# Editing a nanobody against Holliday junction resolvase

The target is Holliday junction resolvase: MKLKIEIEGIPPSVNHAYRKRGNGYGMYMTATAREFKEYVHYLAVKAMRKAKWTRLPNDKSFYKMKVYFYFKNRRHPDPNNLLKILIDALEGVVFENDRNIDIETNSSITGENKTLVVFEK

The starting nanobody binder, numbered sequentially along its chain, is: EVQLVESGGGLVQAGGSLRLSCAASGFEVVVYRMGWYRQAPGKQRVVVASIRLKGKKDYPDSVKGRFTISRDNAKNTVYLQMNSLKPEDTAVYYCAKKNPFYADGSIHWGQGTQVTVSS

Predicted structure:
């Protein structure tokens, strides 16, 4: 059983998604990152309803999450910096806890920024 | 294919009202930051209204209180209600789709609709 979430574009990098608080302690999510999370949440819920997908539980299992980053050109962000906000956006929606998620990433340059997320159970 | 088709422009007297429509296809308007921009002759294209996924609306001071953006998700259409129009509002008005996470700032534009406000 597969869940596919098609995202038009790429996530904001961790450096653009989170900023240090002015007092020097802790981090907060930027407005851009909050808007991205809202967008991904909407797409995820819609895809889950279409696929009749139930949220992956916090249990003893590992569930495969495949992430495909498609980049417009060679001036792309480091793919490793794109996962944090994507995982945060899906936690509590598609899966209960990221400790149960086994992540595989694939990246390519295709001329258009796009992200595909596939879950298997 | 993304398409945005504006309508509802025309000639109106100062103090009057117009309602612009933007019929969208190839995507769902509820998902994206949708906006209205305008461009007067010889000037840069500027935002006059935007609406986000959760419905937050933003306006520059020049139109705040006079212009209202809205959307009808069932018709996949975005609207701009323009009240108390002034000659300074004369411009070509464009509907725009902006992806909130698209880092390089890509915007899809409609063809535009002319609004002319006479004194």
């Amino acid at each position: 059983m597969k869940l596919k979430i098609e995202i038009e574009g790429i996530p904001p990098s961790v450096n653009h998604a989170y900023r240090k608080r002015g007092n020097g302690y802790g981090m907060y999510m930027t407005a851009t990152a909050r808007e991205f999370k809202e967008y991904v949440h909407y797409l995820a819920v819609k895809a889950m309803r279409k696929a009749k997908w139930t949220r992956l539980p916090n249990d003893k299992s590992f569930y495969k999450m495949k992430v495909y980053f498609y980049f417009k050109n060679r001036r792309h962000p480091d793919p490793n910096n794109l996962l944090k906000i994507l995982i945060d956006a899906l936690e509590g929606v598609v899966f209960e806890n990221d400790r149960n998620i086994d992540i595989e990433t694939n990246s390519s340059i295709t001329g258009e920024n796009k992200t595909l997320v596939v879950f298997e159970k | 294919e993304v398409q945005l088709v504006e309508s509802g422009g025309g000639l109106v007297q100062a103090g009057g009202s117009l309602r612009l429509s933007c019929a969208a296809s190839g995507f769902e308007v509820v998902v994206y930051r949708m906006g209205w921009y305008r461009q007067a002759p010889g000037k840069q294209r500027v935002v006059v209204a935007s609406i986000r996924l959760k419905g937050k609306k933003d306006y520059p001071d020049s139109v705040k209180g006079r212009f209202t953006i809205s959307r009808d998700n069932a018709k996949n259409t975005v609207y701009l209600q323009m009240n108390s129009l002034k000659p300074e509002d004369t411009a070509v008005y464009y509907c725009a789709k902006k992806n909130p996470f698209y880092a390089d700032g890509s915007i899809h534009w409609g063809q535009g609709t002319q609004v002319t406000v006479s004194s």

All structures and binding outcomes here are computed predictions, not laboratory measurements.

## The binder's loops and the target's helical face

Is editing the binder's phenylalanine 101 to tyrosine predicted to strengthen or weaken binding?

Neither; predicted binding stays about the same, and the starting design remains the running best. Phe101, in the CDR3 loop, rests against the target's Phe36 and Tyr39. Tyrosine keeps the ring and adds a hydroxyl, but the variant cannot be placed reliably, so its contacts are unknown.

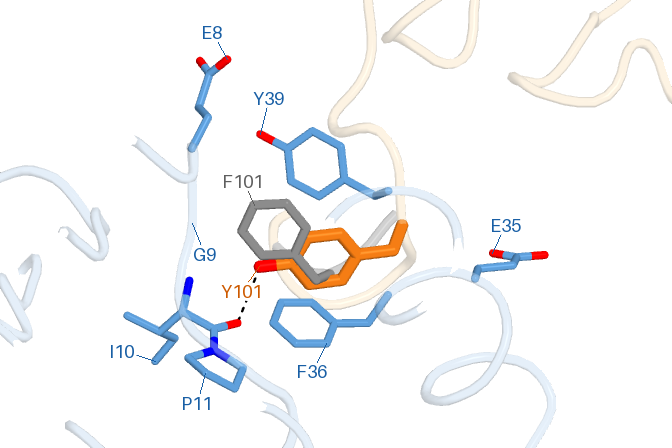
Phenylalanine 101 to tyrosine near target Phe36 and Tyr39, with the old side chain gray, the new one orange and target residues blue. Each close-up shows one of several predicted models, with close polar atoms joined by dashes; the description keeps to bonds found in a majority of the models.

Does glutamate 28 to phenylalanine, in the binder's CDR1, rate as positive, negative or null for affinity?

Negative, by prediction, so Glu28 stays. It forms a hydrogen bond with target Tyr42 and a salt bridge with target Lys46. An uncharged ring can supply neither, which may explain why the variant finds no clear position on the target.

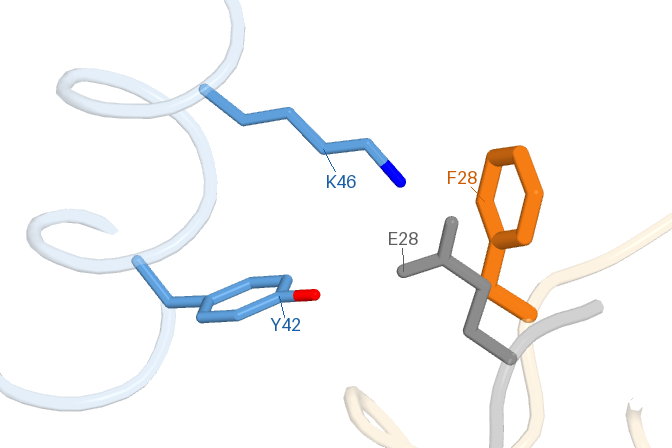
Glutamate 28 to phenylalanine, beside target Tyr42 and Lys46.

If tyrosine 102 to serine goes into the binder, is the complex more or less stable?

About equally stable, as modelled, and the edit is not kept. Tyr102 in CDR3 only grazes target Asn113, and serine likewise just brushes target Gly9 and Asn113, so the ring seems to contribute little in this arrangement. Elsewhere, binder Lys54 loses its salt bridge to target Glu38.

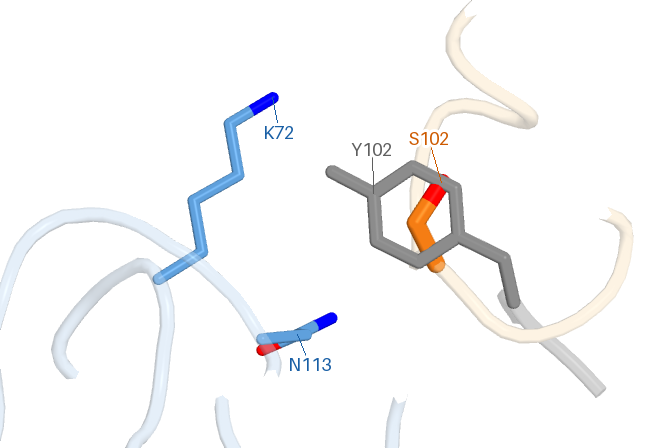
Tyrosine 102 to serine, with target Lys72 and Asn113.

Does editing the binder's arginine 33 to glycine enhance affinity over the running best?

No, predicted affinity is diminished, and Arg33 stays. This CDR1 residue pairs its positive charge with target Glu35. Glycine removes the charge and makes the backbone more flexible. Either could hurt, and the variant has no dependable structure with which to tell them apart.

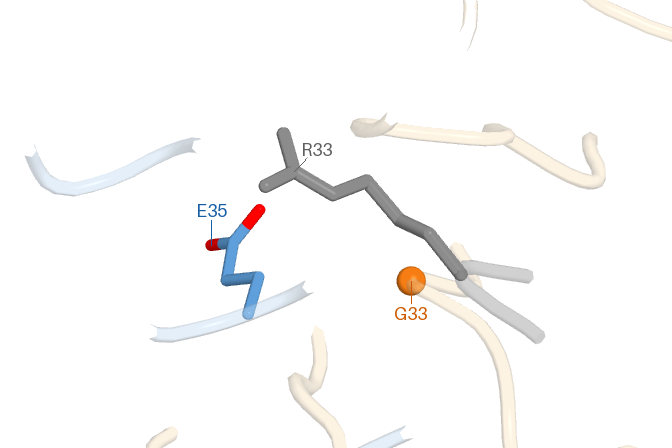
Arginine 33 to glycine, with target Glu35.

What is the verdict on the binder's leucine 53 to phenylalanine together with phenylalanine 101 to tyrosine: a help, a hindrance or neither?

A predicted hindrance, so both edits are dropped. Beforehand, Leu53 in CDR2 lies against target Glu38 and Tyr42, and Phe101 against target Phe36 and Tyr39; afterwards, the binder's placement is uncertain. The tyrosine edit alone changes little, which points suspicion at position 53.

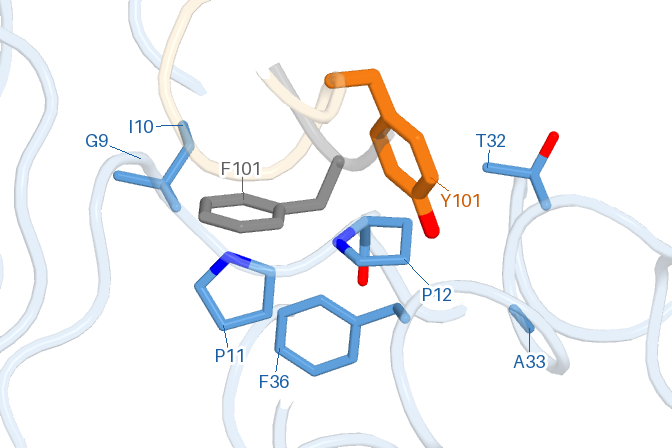
Phenylalanine 101 to tyrosine, with the variant overlaid on the earlier pose near target Ile10, Thr32 and Phe36.

Could leucine 53 to phenylalanine alone give the binder a tighter hold?

No, the predicted hold is looser, so this edit does harm by itself and Leu53 stays. Leucine's fit against target Glu38 and Tyr42 gives way to a poorly defined complex. A larger, rigid ring may not suit the space that the branched side chain fills.

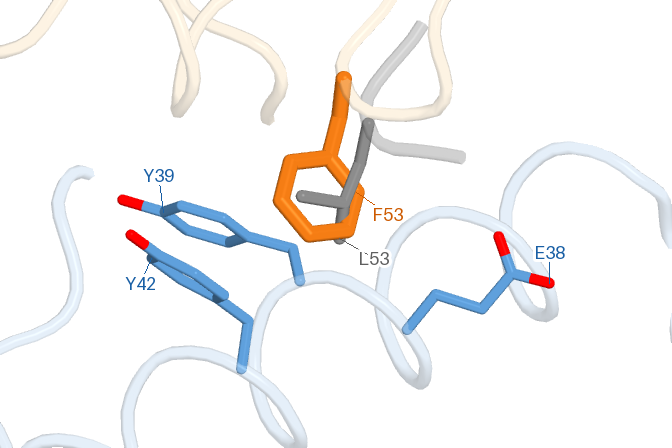
Leucine 53 to phenylalanine, with target Glu38, Tyr39 and Tyr42.

## CDR3, CDR1 and the region around target Glu8

Is the binder's phenylalanine 101 to aspartate predicted to strengthen or weaken binding?

Neither; predicted binding is about level, and the running best is unchanged. A small acid replaces the ring that lies against target Phe36 and Tyr39, and where the variant sits is unclear. The contacts do not explain why so different a side chain costs so little.

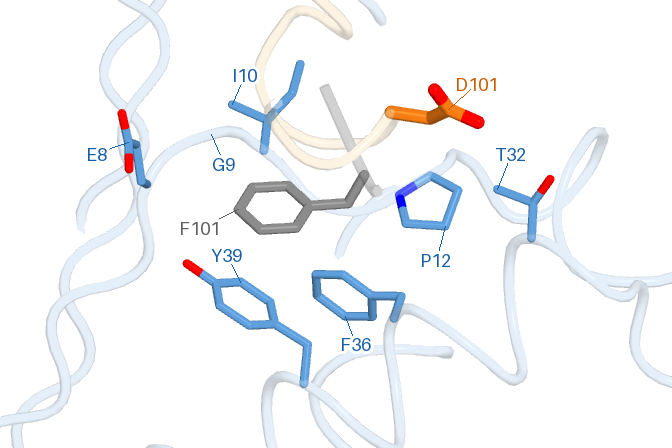
Phenylalanine 101 to aspartate, with the variant overlaid on the earlier pose near target Gly9, Phe36 and Tyr39.

Do the binder's asparagine 99 to threonine and phenylalanine 101 to aspartate together rate as positive, negative or null for affinity?

Positive, by prediction, and both enter the running best. Position 99 in CDR3 only skims target Glu8 before and after, but the binder shifts. Asp101 gives up the aromatic packing and makes a backbone hydrogen bond to target Glu35, despite their like charges being close. Binder Tyr102 settles against target Glu8 and bonds to its backbone, while binder Tyr32 trades packing there for a hydrogen bond to target Tyr39.

These gains apparently outweigh the loss of the salt bridges from binder Arg33 and Arg52 to target Glu35. Aspartate alone is neutral and threonine is untested alone, so the credit goes to the pair.

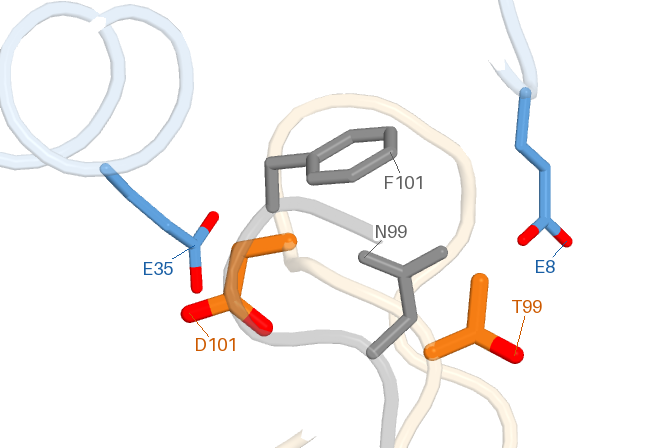
Asparagine 99 to threonine and phenylalanine 101 to aspartate, with the old binder overlaid on the new pose near target Glu8 and Glu35.

If tyrosine 32 to phenylalanine goes into the binder, is the complex more or less stable?

Less stable, as modelled, so Tyr32 stays. This CDR1 residue forms hydrogen bonds with target Glu8 and Tyr39. Phenylalanine lacks only the hydroxyl, yet the variant has no well-defined placement, suggesting that this polar tip matters.

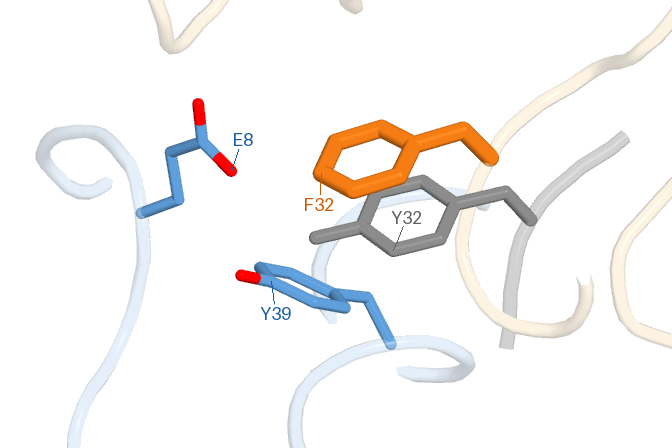
Tyrosine 32 to phenylalanine, with target Glu8 and Tyr39.

Does editing the binder's lysine 97 to histidine enhance affinity over the running best?

No, computed affinity is diminished, and Lys97 stays. This CDR3 residue makes only glancing contact with target Glu8, and the variant's position is unresolved, so contacts explain little. Histidine, shorter and mostly uncharged, may forfeit a longer-range attraction to that acid.

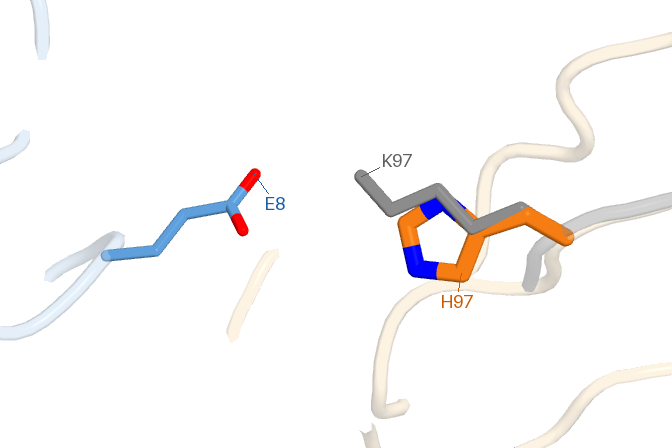
Lysine 97 to histidine, with the variant overlaid on the earlier pose near target Glu8.

Is the binder's tyrosine 102 to glycine a help, a hindrance or neither?

A predicted help, and it joins the running best. Tyr102 lies against target Glu8, Phe36 and Tyr39, with hydrogen bonds to Glu8 and Glu35. With glycine, the binder shifts and Gly102 bonds backbone to backbone with target Ile10. Binder Arg33 regains its salt bridge to target Glu35, while target Glu8 gains a salt bridge from binder Lys97 and a hydrogen bond from binder Thr99.

Binder Tyr32 loses its bond to target Tyr39, and binder Asp101 loses both its bond and its like-charge encounter with target Glu35. Glycine's flexibility may allow this rearrangement; serine's neutral result comes from a different version of the loop.

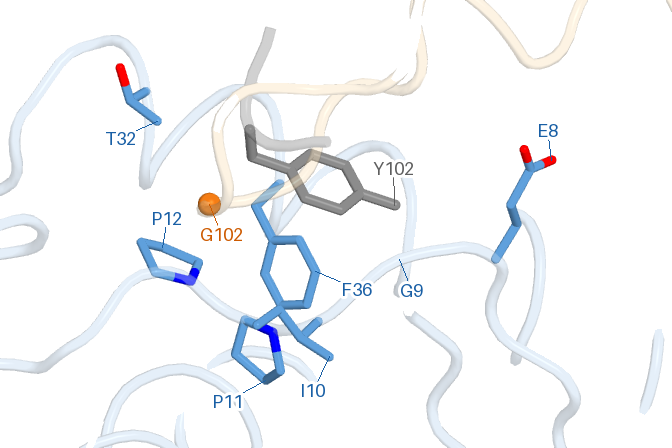
Tyrosine 102 to glycine, with target Glu8, Ile10 and Phe36.

Could tyrosine 32 to lysine give the binder a tighter hold?

No, the predicted hold is far looser, and Tyr32 stays. It now bonds to target Glu8 and leans on target Tyr39. Lysine could in principle pair with the acid, but no trustworthy complex emerges. Taken with the phenylalanine result, this suggests that the site needs ring and hydroxyl together.

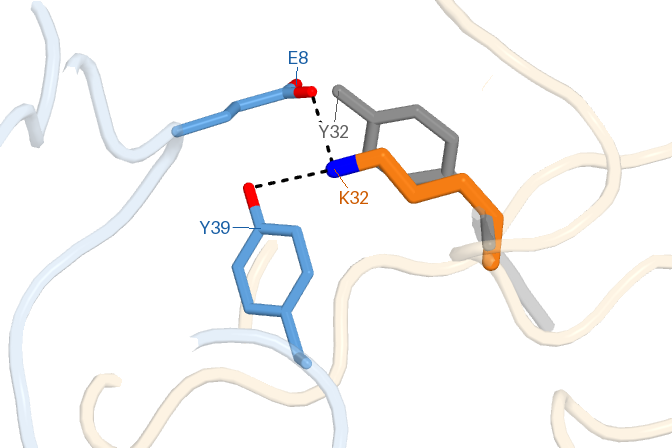
Tyrosine 32 to lysine, with target Glu8 and Tyr39.

## The target helix from Glu35 to Tyr42 and the neighboring loop

Is the binder's glycine 105 to tyrosine predicted to strengthen or weaken binding?

It is predicted to strengthen it, and the edit is carried forward. Gly105 in CDR3 has no lasting contact, whereas tyrosine lies against target Glu35 and forms a hydrogen bond with it. Binder Pro100 also meets target Phe36, and binder Asp101 bonds to target Asn113. These additions seem to repay the loss of binder Thr99's bond to target Glu8 and binder Ala103's contact with target Ile10.

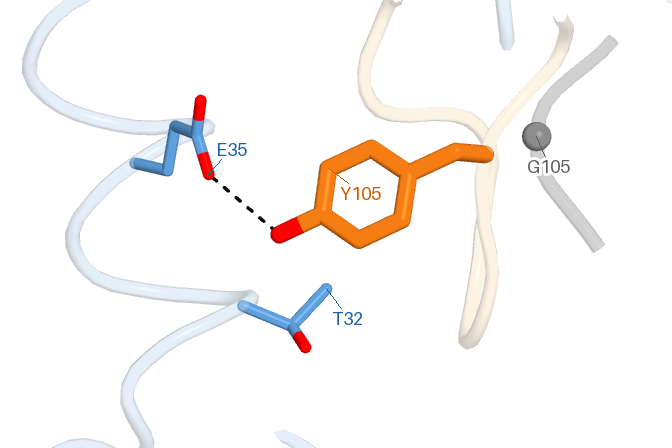
Glycine 105 to tyrosine, with target Thr32 and Glu35.

Does the binder's valine 31 to proline rate as positive, negative or null for affinity?

Positive, by prediction, and this step updates the running best. Both side chains nestle against target Tyr39 and Tyr42, so their own contacts do not explain the gain. Proline restricts the backbone and may steady CDR1, where Glu28 regains a hydrogen bond to target Tyr42. Meanwhile, binder Leu53 and Pro100 lose their packing against target Glu38 and Glu35, respectively.

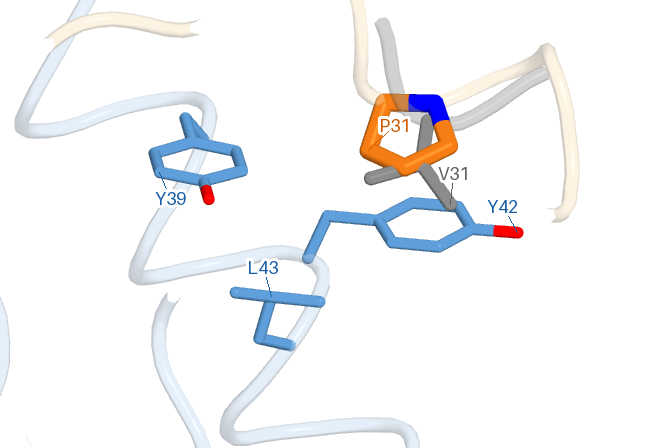
Valine 31 to proline, with target Tyr39, Tyr42 and Leu43.

If lysine 54 to tyrosine and lysine 56 to arginine both go into the binder's CDR2, is the complex more or less stable?

Less stable, as modelled, and neither is kept. Tyr54 touches target Glu38 as lysine does, but cannot form its salt bridge. Position 56 has no consistent target contact with either side chain, while binder Leu53 returns to target Glu38.

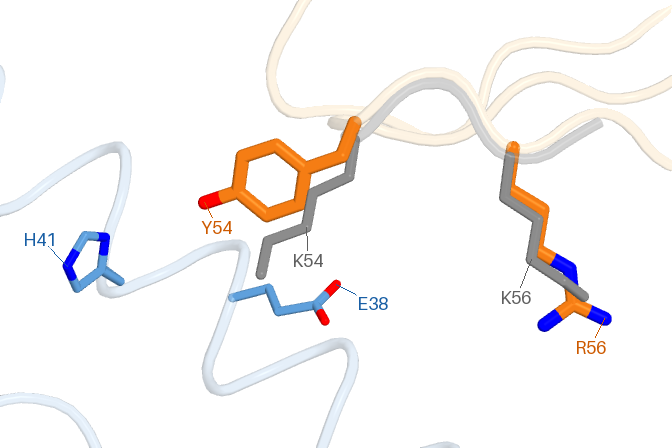
Lysine 54 to tyrosine and lysine 56 to arginine, with target Glu38 and His41.

Does the binder's lysine 54 to tyrosine alone enhance affinity over the running best?

No, predicted affinity is diminished, and Lys54 stays. The salt bridge to target Glu38 again disappears, and renewed packing there by binder Leu53 does not compensate. The lost charge is the likely cause, although the same bridge lapses without evident cost in the earlier serine step, where the lysine itself remains.

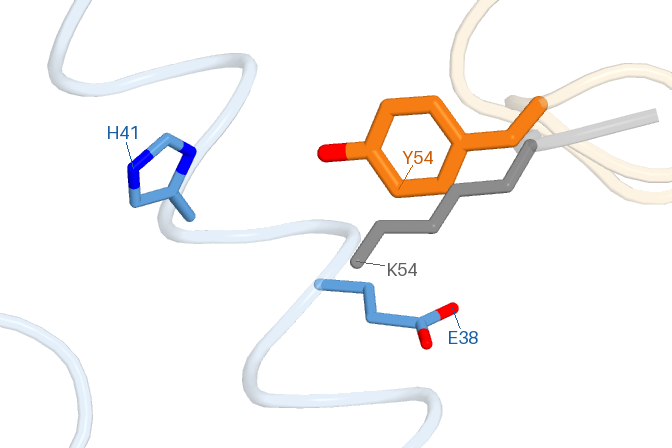
Lysine 54 to tyrosine, with target Glu38 and His41.

What is the verdict on the binder's aspartate 101 to phenylalanine: a help, a hindrance or neither?

A large predicted hindrance, so Asp101 stays. It sits against target Gly9 and Asn113, with hydrogen bonds to Asn113 and the backbone of target Ile10. Phenylalanine touches target Gly9, Thr32, Phe36 and Tyr39 but makes neither bond. Binder Leu53 regains target Glu38, yet binder Pro100, Gly102 and Ala103 lose their contacts with target Phe36, Ile10 and His16, respectively.

Phenylalanine and aspartate perform alike in the starting design, so the dependence on aspartate appears to arise as the binder is remodelled around it.

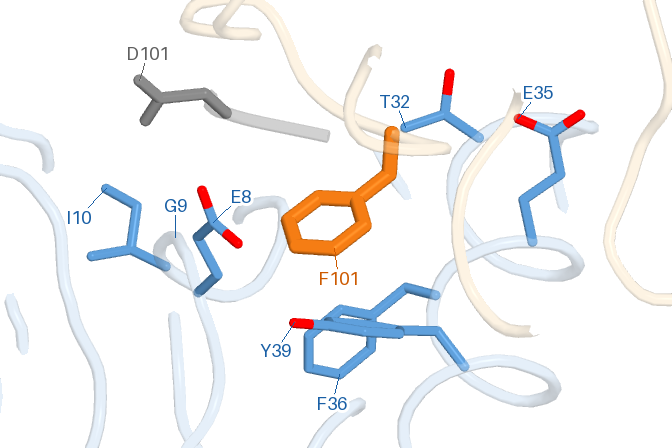
Aspartate 101 to phenylalanine, with the old binder overlaid on the new pose near target Gly9, Ile10, Phe36 and Tyr39.

## The whole interface

The best design carries valine 31 to proline, asparagine 99 to threonine, phenylalanine 101 to aspartate, tyrosine 102 to glycine and glycine 105 to tyrosine. Its predicted binding is far better than the starting design's, and its interface is modelled with confidence.

Its sequence is: EVQLVESGGGLVQAGGSLRLSCAASGFEVVPYRMGWYRQAPGKQRVVVASIRLKGKKDYPDSVKGRFTISRDNAKNTVYLQMNSLKPEDTAVYYCAKKTPDGADYSIHWGQGTQVTVSS

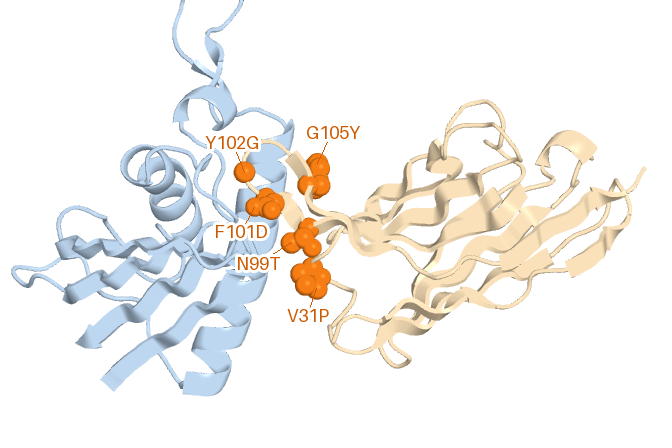
The final complex, with the target pale blue, the binder pale orange and side chains that differ from the start as orange spheres.

What does this target want from a binder?

Along the target helix, the predictions favor complementary charges: binder Glu28 facing target Lys46, binder Arg33 and Arg52 facing target Glu35, and binder Lys54 facing target Glu38. Compact nonpolar side chains at binder Val30, Pro31 and Leu53 cover target Tyr42, while binder Tyr105 adds packing and a hydrogen bond at target Glu35. Target Glu8 is best met by binder Tyr32 and the positive Lys97.

Within CDR3, the predictions favor small residues working together. Thr99 and Pro100 rest on target Tyr39, Asp101 and Gly102 bond to the backbone of target Ile10, and Ala103 meets target His16.

They disfavor removing the charges at binder positions 28, 33, 54 and 97, replacing Tyr32 with phenylalanine or lysine, enlarging Leu53 to phenylalanine, and restoring phenylalanine at 101 once the loop has settled around aspartate.